Shaping a nanobody against a UPF0033 domain protein

A methionine, long, flexible and oily, sits on a helix just past a cysteine and proline loop in the UPF0033 domain-containing protein from Nitrososphaerota. That protein was the target for a series of nanobody variants, each compared with the best design so far, called the reference. All structures and binding effects here were computed, and none was measured.

Target sequence: MSEPEKTLDVRGLYCPSPAMQTVVELSKMQVGQTLLVLADDPAAEDDISDLCRTRGHELVELKKNGTDLEFTIKKIK

Starting nanobody: QLQLVESGGGLVQAGGSMRLSCAASRNANILYVGWHRQAPGKQRELVAKIFDGRPRYADSVKGRFTISRDNTKNTVYLQMNSLKVEDTAVYYCAAADADVQKFYWGQGTQVTVSS

The two are predicted to dock like this:
């Protein structure tokens, strides 16, 4: 897996903030770049997965360790 | 500033229906709209939300409540069916504006479900 171009740490934040910040960060990135998102709100799994689907970004990987979530997202468009 | 104004609350018998409305004061890039409620002596809880176009519901209201949004009117609705006494609370509309990363709350509207 290639290294992410950017990391967004939203641990300690609750719905909808982790997903909102992810949308904003992706809007600043170039197509083809990857974003690593660190979250620990259980709601973030659905919210961030949903936004990747609705906005057409690739969710390359989702790692879960207890409540800790790690999303690797590739900006597609 | 984004202002949110709730309406539609009141008194209803258990088993009845009620529709809440939340009007936004301006057209904004809103990624999150939601309804939360707070019963006396309890913490405010999420009831229903639309994030990035996808609706989600608390387990306690699934199948009974429907959230919807009319972007042409900048208005969010909560249709509440099969109301229970446990649904009695002040209902708050919330929205998050992605452009300024701010979270806004309405003033709340009382819903009272009588047996």
């Amino acid at each position: 897996m290639s290294e992410p171009e950017k990391t967004l740490d939203v641990r300690g934040l609750y719905c909808p903030s982790p997903a909102m910040q992810t949308v904003v960060e992706l809007s600043k990135m170039q197509v083809g770049q990857t974003l690593l998102v660190l979250a620990d709100d259980p709601a973030a799994e659905d919210d961030i997965s949903d936004l990747c689907r609705t906005r057409g970004h690739e969710l390359v990987e989702l790692k879960k360790n207890g409540t800790d979530l790690e999303f690797t997202i590739k900006k597609i468009k | 500033q984004l202002q949110l104004v709730e309406s539609g609350g009141g008194l209803v018998q258990a088993g009845g229906s009620m529709r809440l409305s939340c009007a936004a004061s301006r057209n904004a890039n809103i990624l999150y709209v939601g309804w939360h409620r707070q019963a006396p002596g309890k913490q405010r809880e999420l009831v229903a939300k639309i994030f990035d176009g996808r609706p989600r519901y608390a387990d306690s209201v699934k199948g009974r409540f429907t959230i919807s949004r009319d972007n042409t009117k900048n208005t969010v609705y909560l249709q509440m069916n099969s109301l229970k006494v446990e649904d009695t609370a002040v209902y708050y509309c919330a929205a998050a504006d992605a452009d300024v990363q701010k979270f806004y709350w309405g003033q709340g509207t009382q819903v009272t479900v009588s047996s």

Residues are numbered sequentially along each chain, without an antibody numbering scheme, and every change was made in the nanobody. The starting design, the first reference, could not be placed on the target with confidence.

The first variant, L31->N/R56->F/F103->Y, came out behind in the prediction. It made CDR1 more polar, took a charge from CDR2 and added a hydroxyl to CDR3. Neither design had a reliable pose, so contacts could not explain the loss.

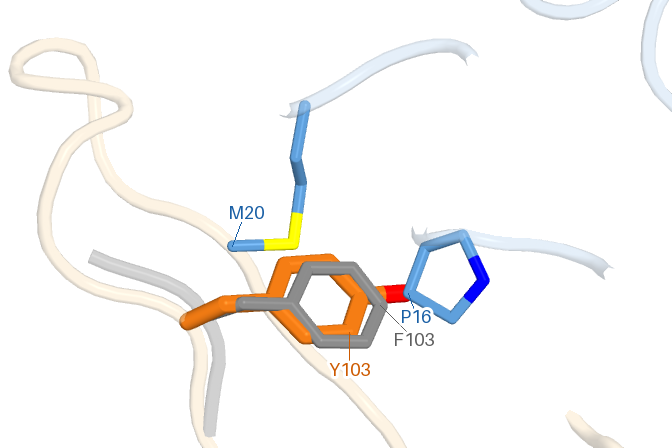
F103->Y near target P16 and M20, with the old binder laid onto the new pose, the old side chain gray, the new one orange and target residues blue. Here and below, any dashes link polar atoms that lie close in one sampled model; some don't hold up in repeat predictions, and the text doesn't count them.

With R56->M alone, predicted affinity was lower. Methionine kept much of arginine's length without its charge, hinting that the charge was useful, though the pose stayed uncertain.

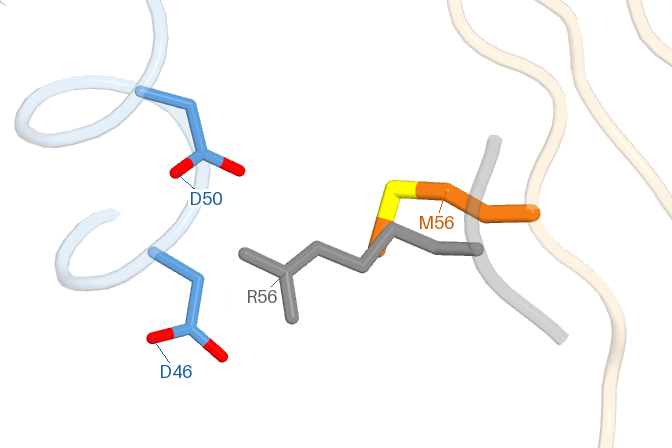
R56->M beside target D46 and D50.

The modelled interaction got weaker with Y32->W/D52->S/R54->K. This enlarged a CDR1 ring and, in CDR2, removed an acid and traded one positive residue for another. No dependable pose emerged to separate their effects.

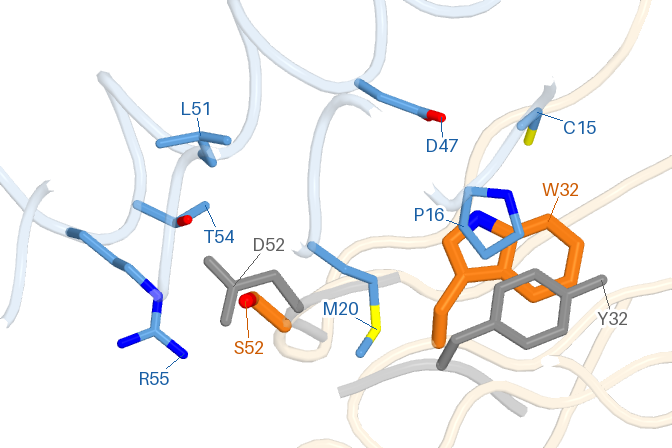
D52->S and Y32->W, with target residues including C15, P16, T54 and R55.

L31->V/Y32->N/F51->Q fell behind the reference in the prediction. A leucine shrank and two aromatic rings became amides, leaving less nonpolar surface to bury, but the binder's placement remained unresolved.

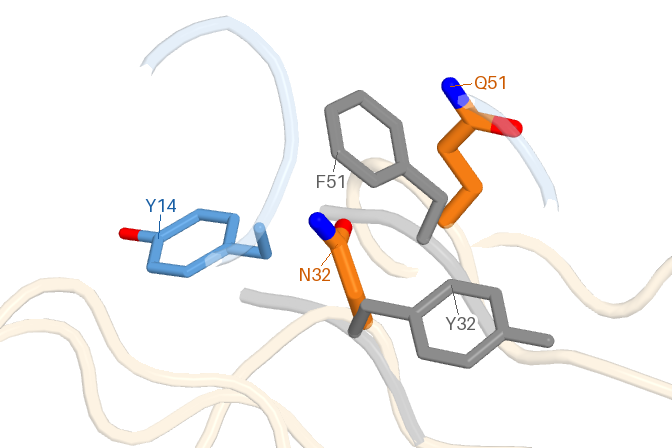
F51->Q and Y32->N with target Y14, the old binder laid onto the new pose.

F51->H lowered predicted affinity. Histidine kept a ring at this CDR2 position, though a smaller and more polar one, and there were no trustworthy contacts to interpret.

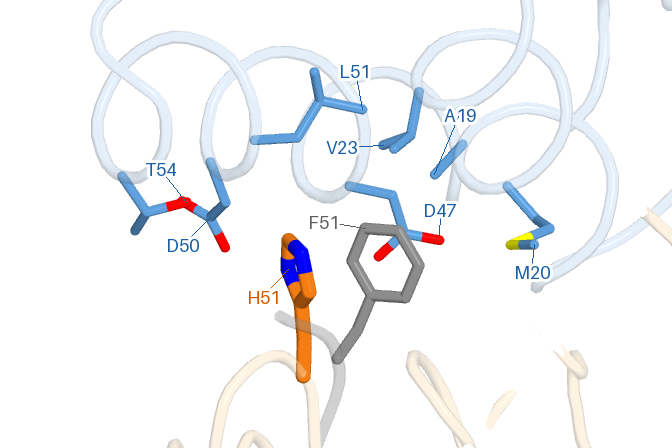
F51->H among target residues including A19, M20, D47 and L51.

For L31->F/R56->Y/Q101->P, the modelled interaction was weaker. Two aromatic rings arrived along with a proline, which restricts the backbone, in CDR3. Without a settled pose, the cause stayed open.

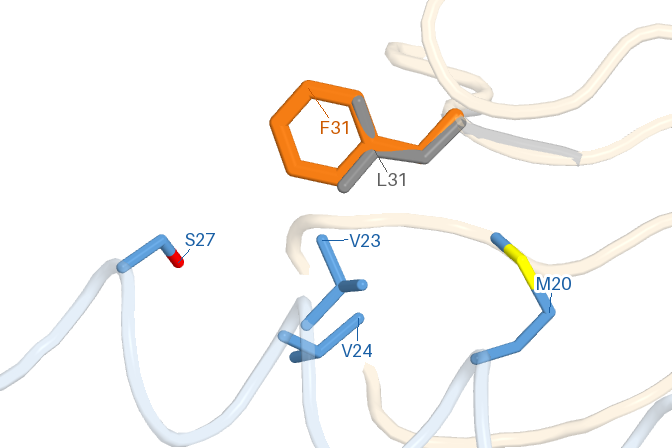
L31->F near target M20, V23, V24 and S27, the old binder laid onto the new pose.

K49->T/R56->I/F103->R came out behind in the prediction. It stripped two positive charges from CDR2 and added one to CDR3, and still gave no clear picture of the complex.

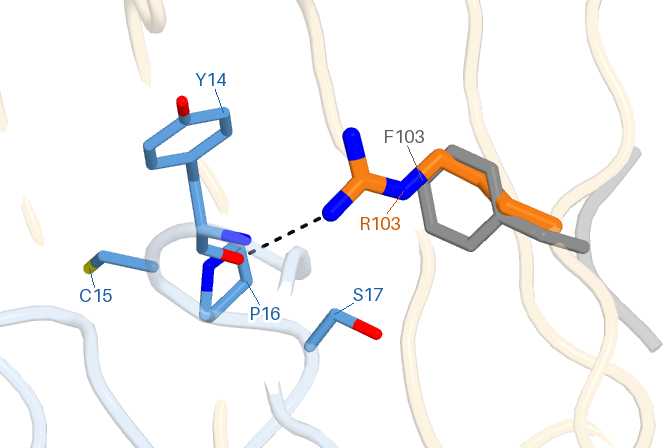
F103->R by target Y14, C15, P16 and S17, the old binder laid onto the new pose.

Predicted affinity was lower with F51->K. The pose was again uncertain, but together with the histidine result, this suggested that position 51 preferred a nonpolar side chain.

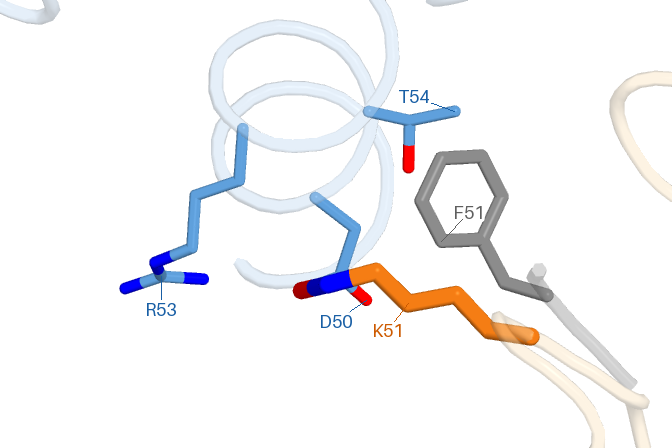
F51->K with target D50, R53 and T54, the old binder laid onto the new pose.

With R54->V, the modelled interaction got far stronger, and this variant became the reference. The binder now took a confident pose, with V54 in CDR2 resting against target D50. An arginine might seem the natural partner for that acid, but the same target helix also carries R53. A compact, neutral valine may have avoided repulsion or crowding there.

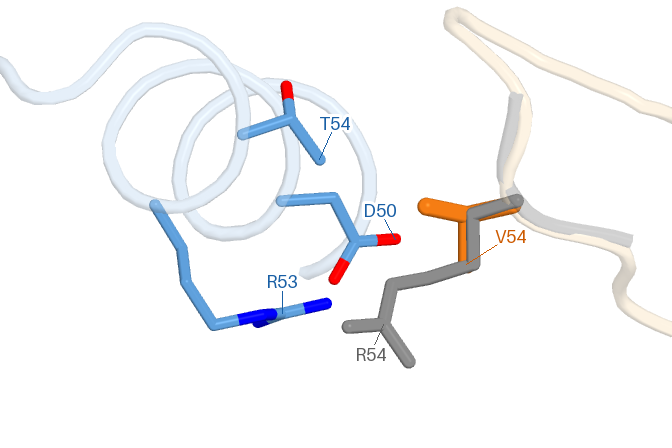
R54->V beside target D50, R53 and T54.

Y32->G/D97->T/Q101->N came out far behind this new reference in the prediction. Binder Y32 had lain against target P16, binder Q101 had met target V24, and binder D97 had grazed target M20. The variant had no reliable pose. Losing the ring over the proline was one plausible cause, though the changes were not separated.

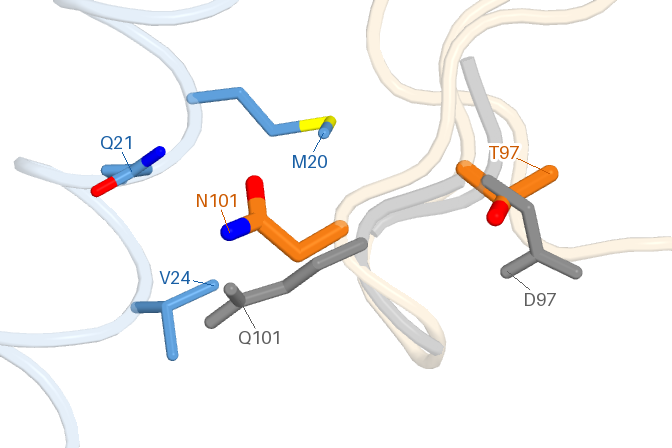
Q101->N and D97->T near target M20, Q21 and V24, the variant laid onto the earlier pose.

A98->L gave lower predicted affinity. The CDR3 alanine had only brushed target M20 and V24, whereas leucine packed against M20 and V23. That looked like a good hydrophobic match, so the contacts did not explain the result.

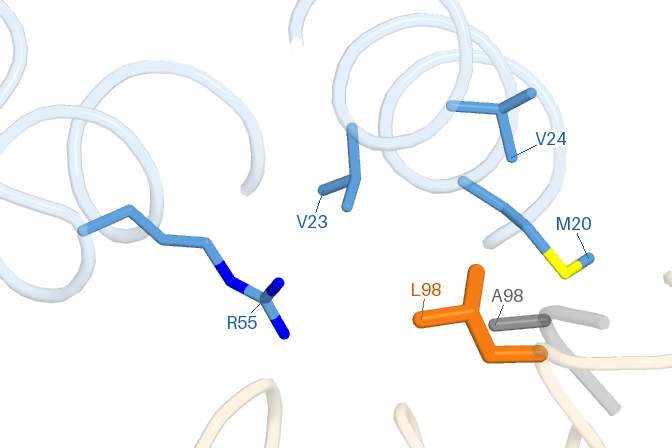
A98->L with target M20, V23, V24 and R55.

The modelled interaction got much weaker with F51->N/R56->Q/D97->R. In the reference, binder F51 nestled against target A19, M20, D47 and L51, while binder R56 formed salt bridges with target D46 and D50. The variant gave up both the ring and that charge, reversed the charge at position 97 beside target M20, and could no longer be placed confidently. Any of these changes could have contributed.

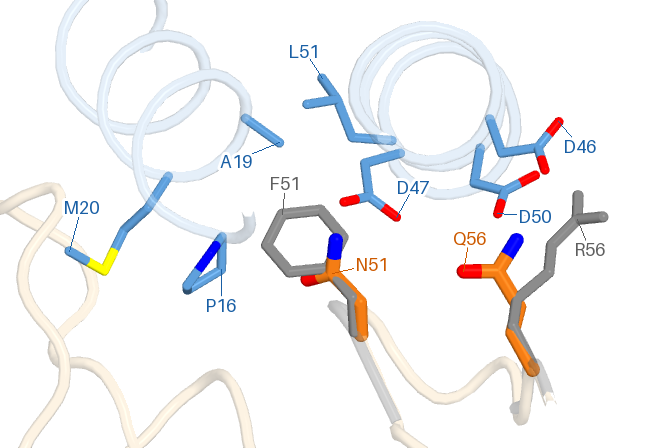
F51->N and R56->Q near target A19, M20, D46 and D50, the variant laid onto the earlier pose.

Y32->L/D52->Q/R56->H landed far behind in the prediction. Binder D52 had made a hydrogen bond to target T54 and a salt bridge with target R55. Replacing it along with R56 probably undid the charge pairing on that helix, while the ring on target P16 also went. No dependable pose remained.

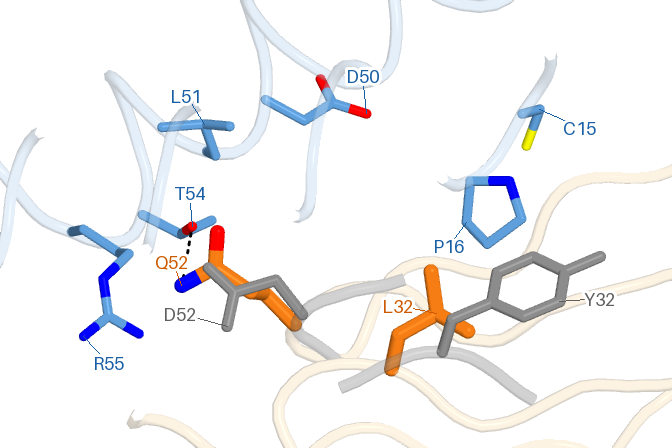
D52->Q and Y32->L, with target residues including C15, P16, T54 and R55.

With D52->Q by itself, predicted affinity was far lower, and the pose became uncertain. Glutamine could in principle still hydrogen bond to target T54, but it cannot form a salt bridge with target R55. Aspartate's charge, and perhaps its shorter reach, seemed to matter.

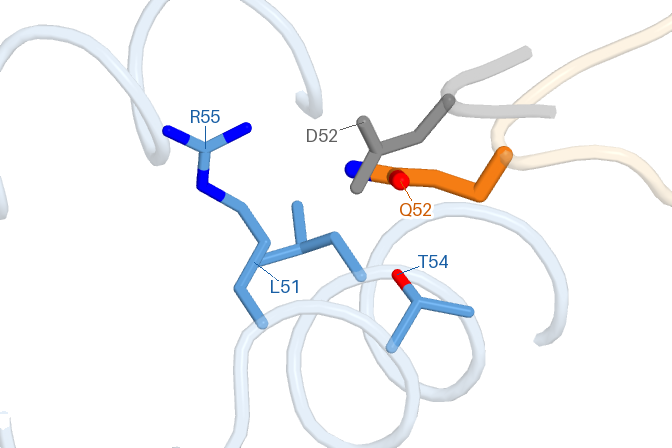
D52->Q beside target L51, T54 and R55.

Y32->I made the modelled interaction much weaker. Tyrosine had packed against target P16, and with isoleucine the binder lost its defined placement. Aromatic faces stack well on proline rings, an arrangement that a branched aliphatic side chain probably could not reproduce.

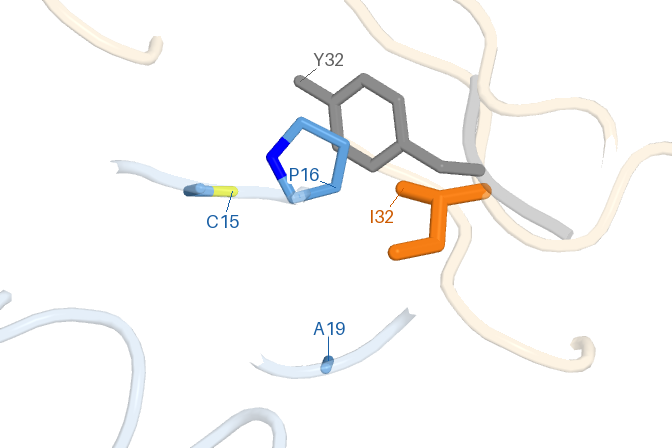
Y32->I beside target C15, P16 and A19.

F51->K, now in the presence of V54, came out far behind in the prediction. The phenylalanine's contacts with target A19, M20, D47 and L51 gave way to an unresolved pose. Despite the nearby acid, this mostly nonpolar spot was probably a costly place to bury a charge.

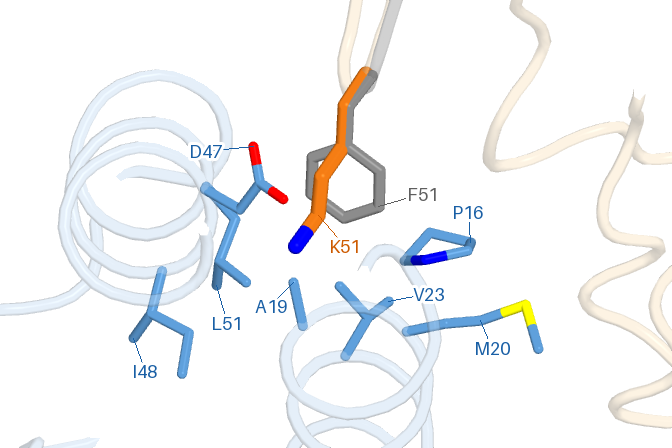
F51->K among target A19, M20, D47 and L51, the variant laid onto the earlier pose.

Predicted affinity was higher with F103->L, which joined V54 in the reference. Both the old and new CDR3 side chains lay against target P16. The smaller leucine may have fitted more comfortably, although the unchanged contact partner did not reveal why.

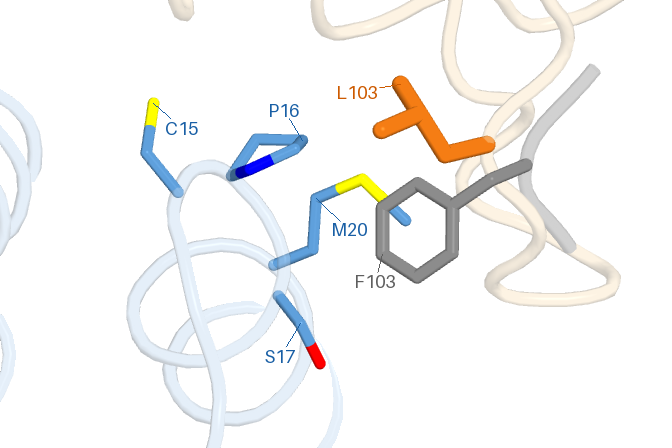
F103->L with target C15, P16, S17 and M20.

F51->L/A98->L/Q101->L came out ahead in the prediction, and all three changes were kept. Binder L51 still met target A19 and D47, but lost the phenylalanine's contact with the target's own L51. Binder position 98 went from skimming target M20 and V24 to packing against M20 and V23, and position 101 shifted from target Q21 and V24 to M20 and V24. The binder's unchanged L31 also gained a contact with target A19.

Together, the leucines plausibly made a better nonpolar cover around the methionine. No single change could take the credit, and since A98->L alone had lowered predicted affinity, it either depended on its new neighbours or was outweighed by the other changes.

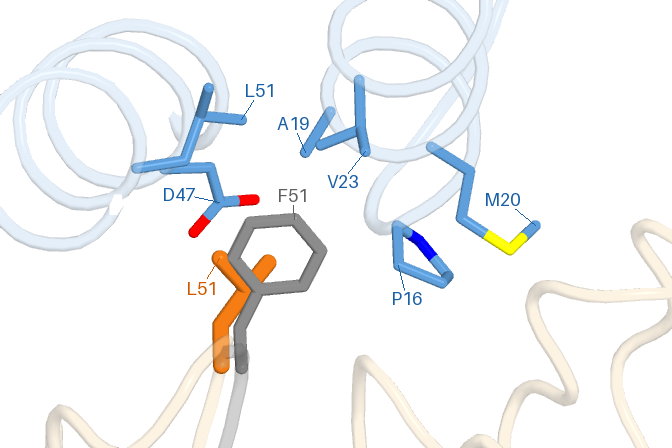
F51->L among target P16, A19, M20, V23, D47 and L51.

The best design overall carried F51->L/R54->V/A98->L/Q101->L/F103->L. It finished far ahead of the start in the prediction, with a confidently modelled interface.

Final nanobody: QLQLVESGGGLVQAGGSMRLSCAASRNANILYVGWHRQAPGKQRELVAKILDGVPRYADSVKGRFTISRDNTKNTVYLQMNSLKVEDTAVYYCAAADLDVLKLYWGQGTQVTVSS

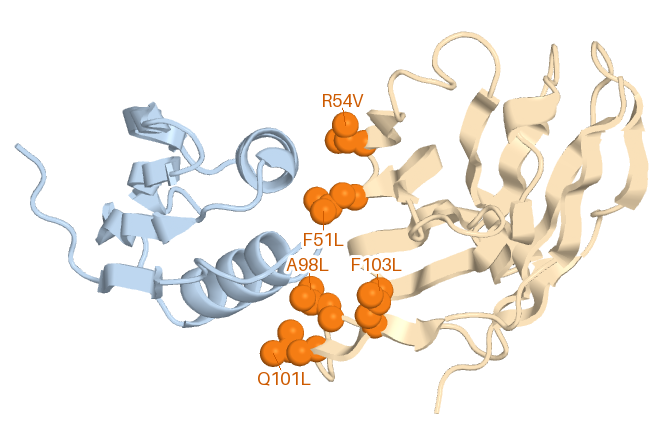
The whole final complex, with the target pale blue, the binder pale orange and side chains that differ from the start as orange spheres.

The predictions favor a binder that meets this target with one nonpolar surface and one charged surface. On the nonpolar side, binder L31, A96, L98 and L101 surround target M20 and between them cover A19, V23 and V24. The target's C15 and P16 loop is best met by tyrosine at binder position 32, with leucine at 103 also on the proline. Binder position 51, between target A19 and D47, calls for a hydrophobic residue such as leucine or phenylalanine.

On the charged side, the predictions favor aspartate at binder position 52 for target T54 and R55, and arginine at 56 for target D46 and D50, even with the target's R53 close by. Binder K49 pairs with target D47, though it was never changed alone. At binder position 54 they favor a small, neutral valine, which brought the only large predicted gain. The things to avoid in the binder are arginine at 54, a polar or charged residue at 51, losing the ring at 32, and neutralizing 52 or 56.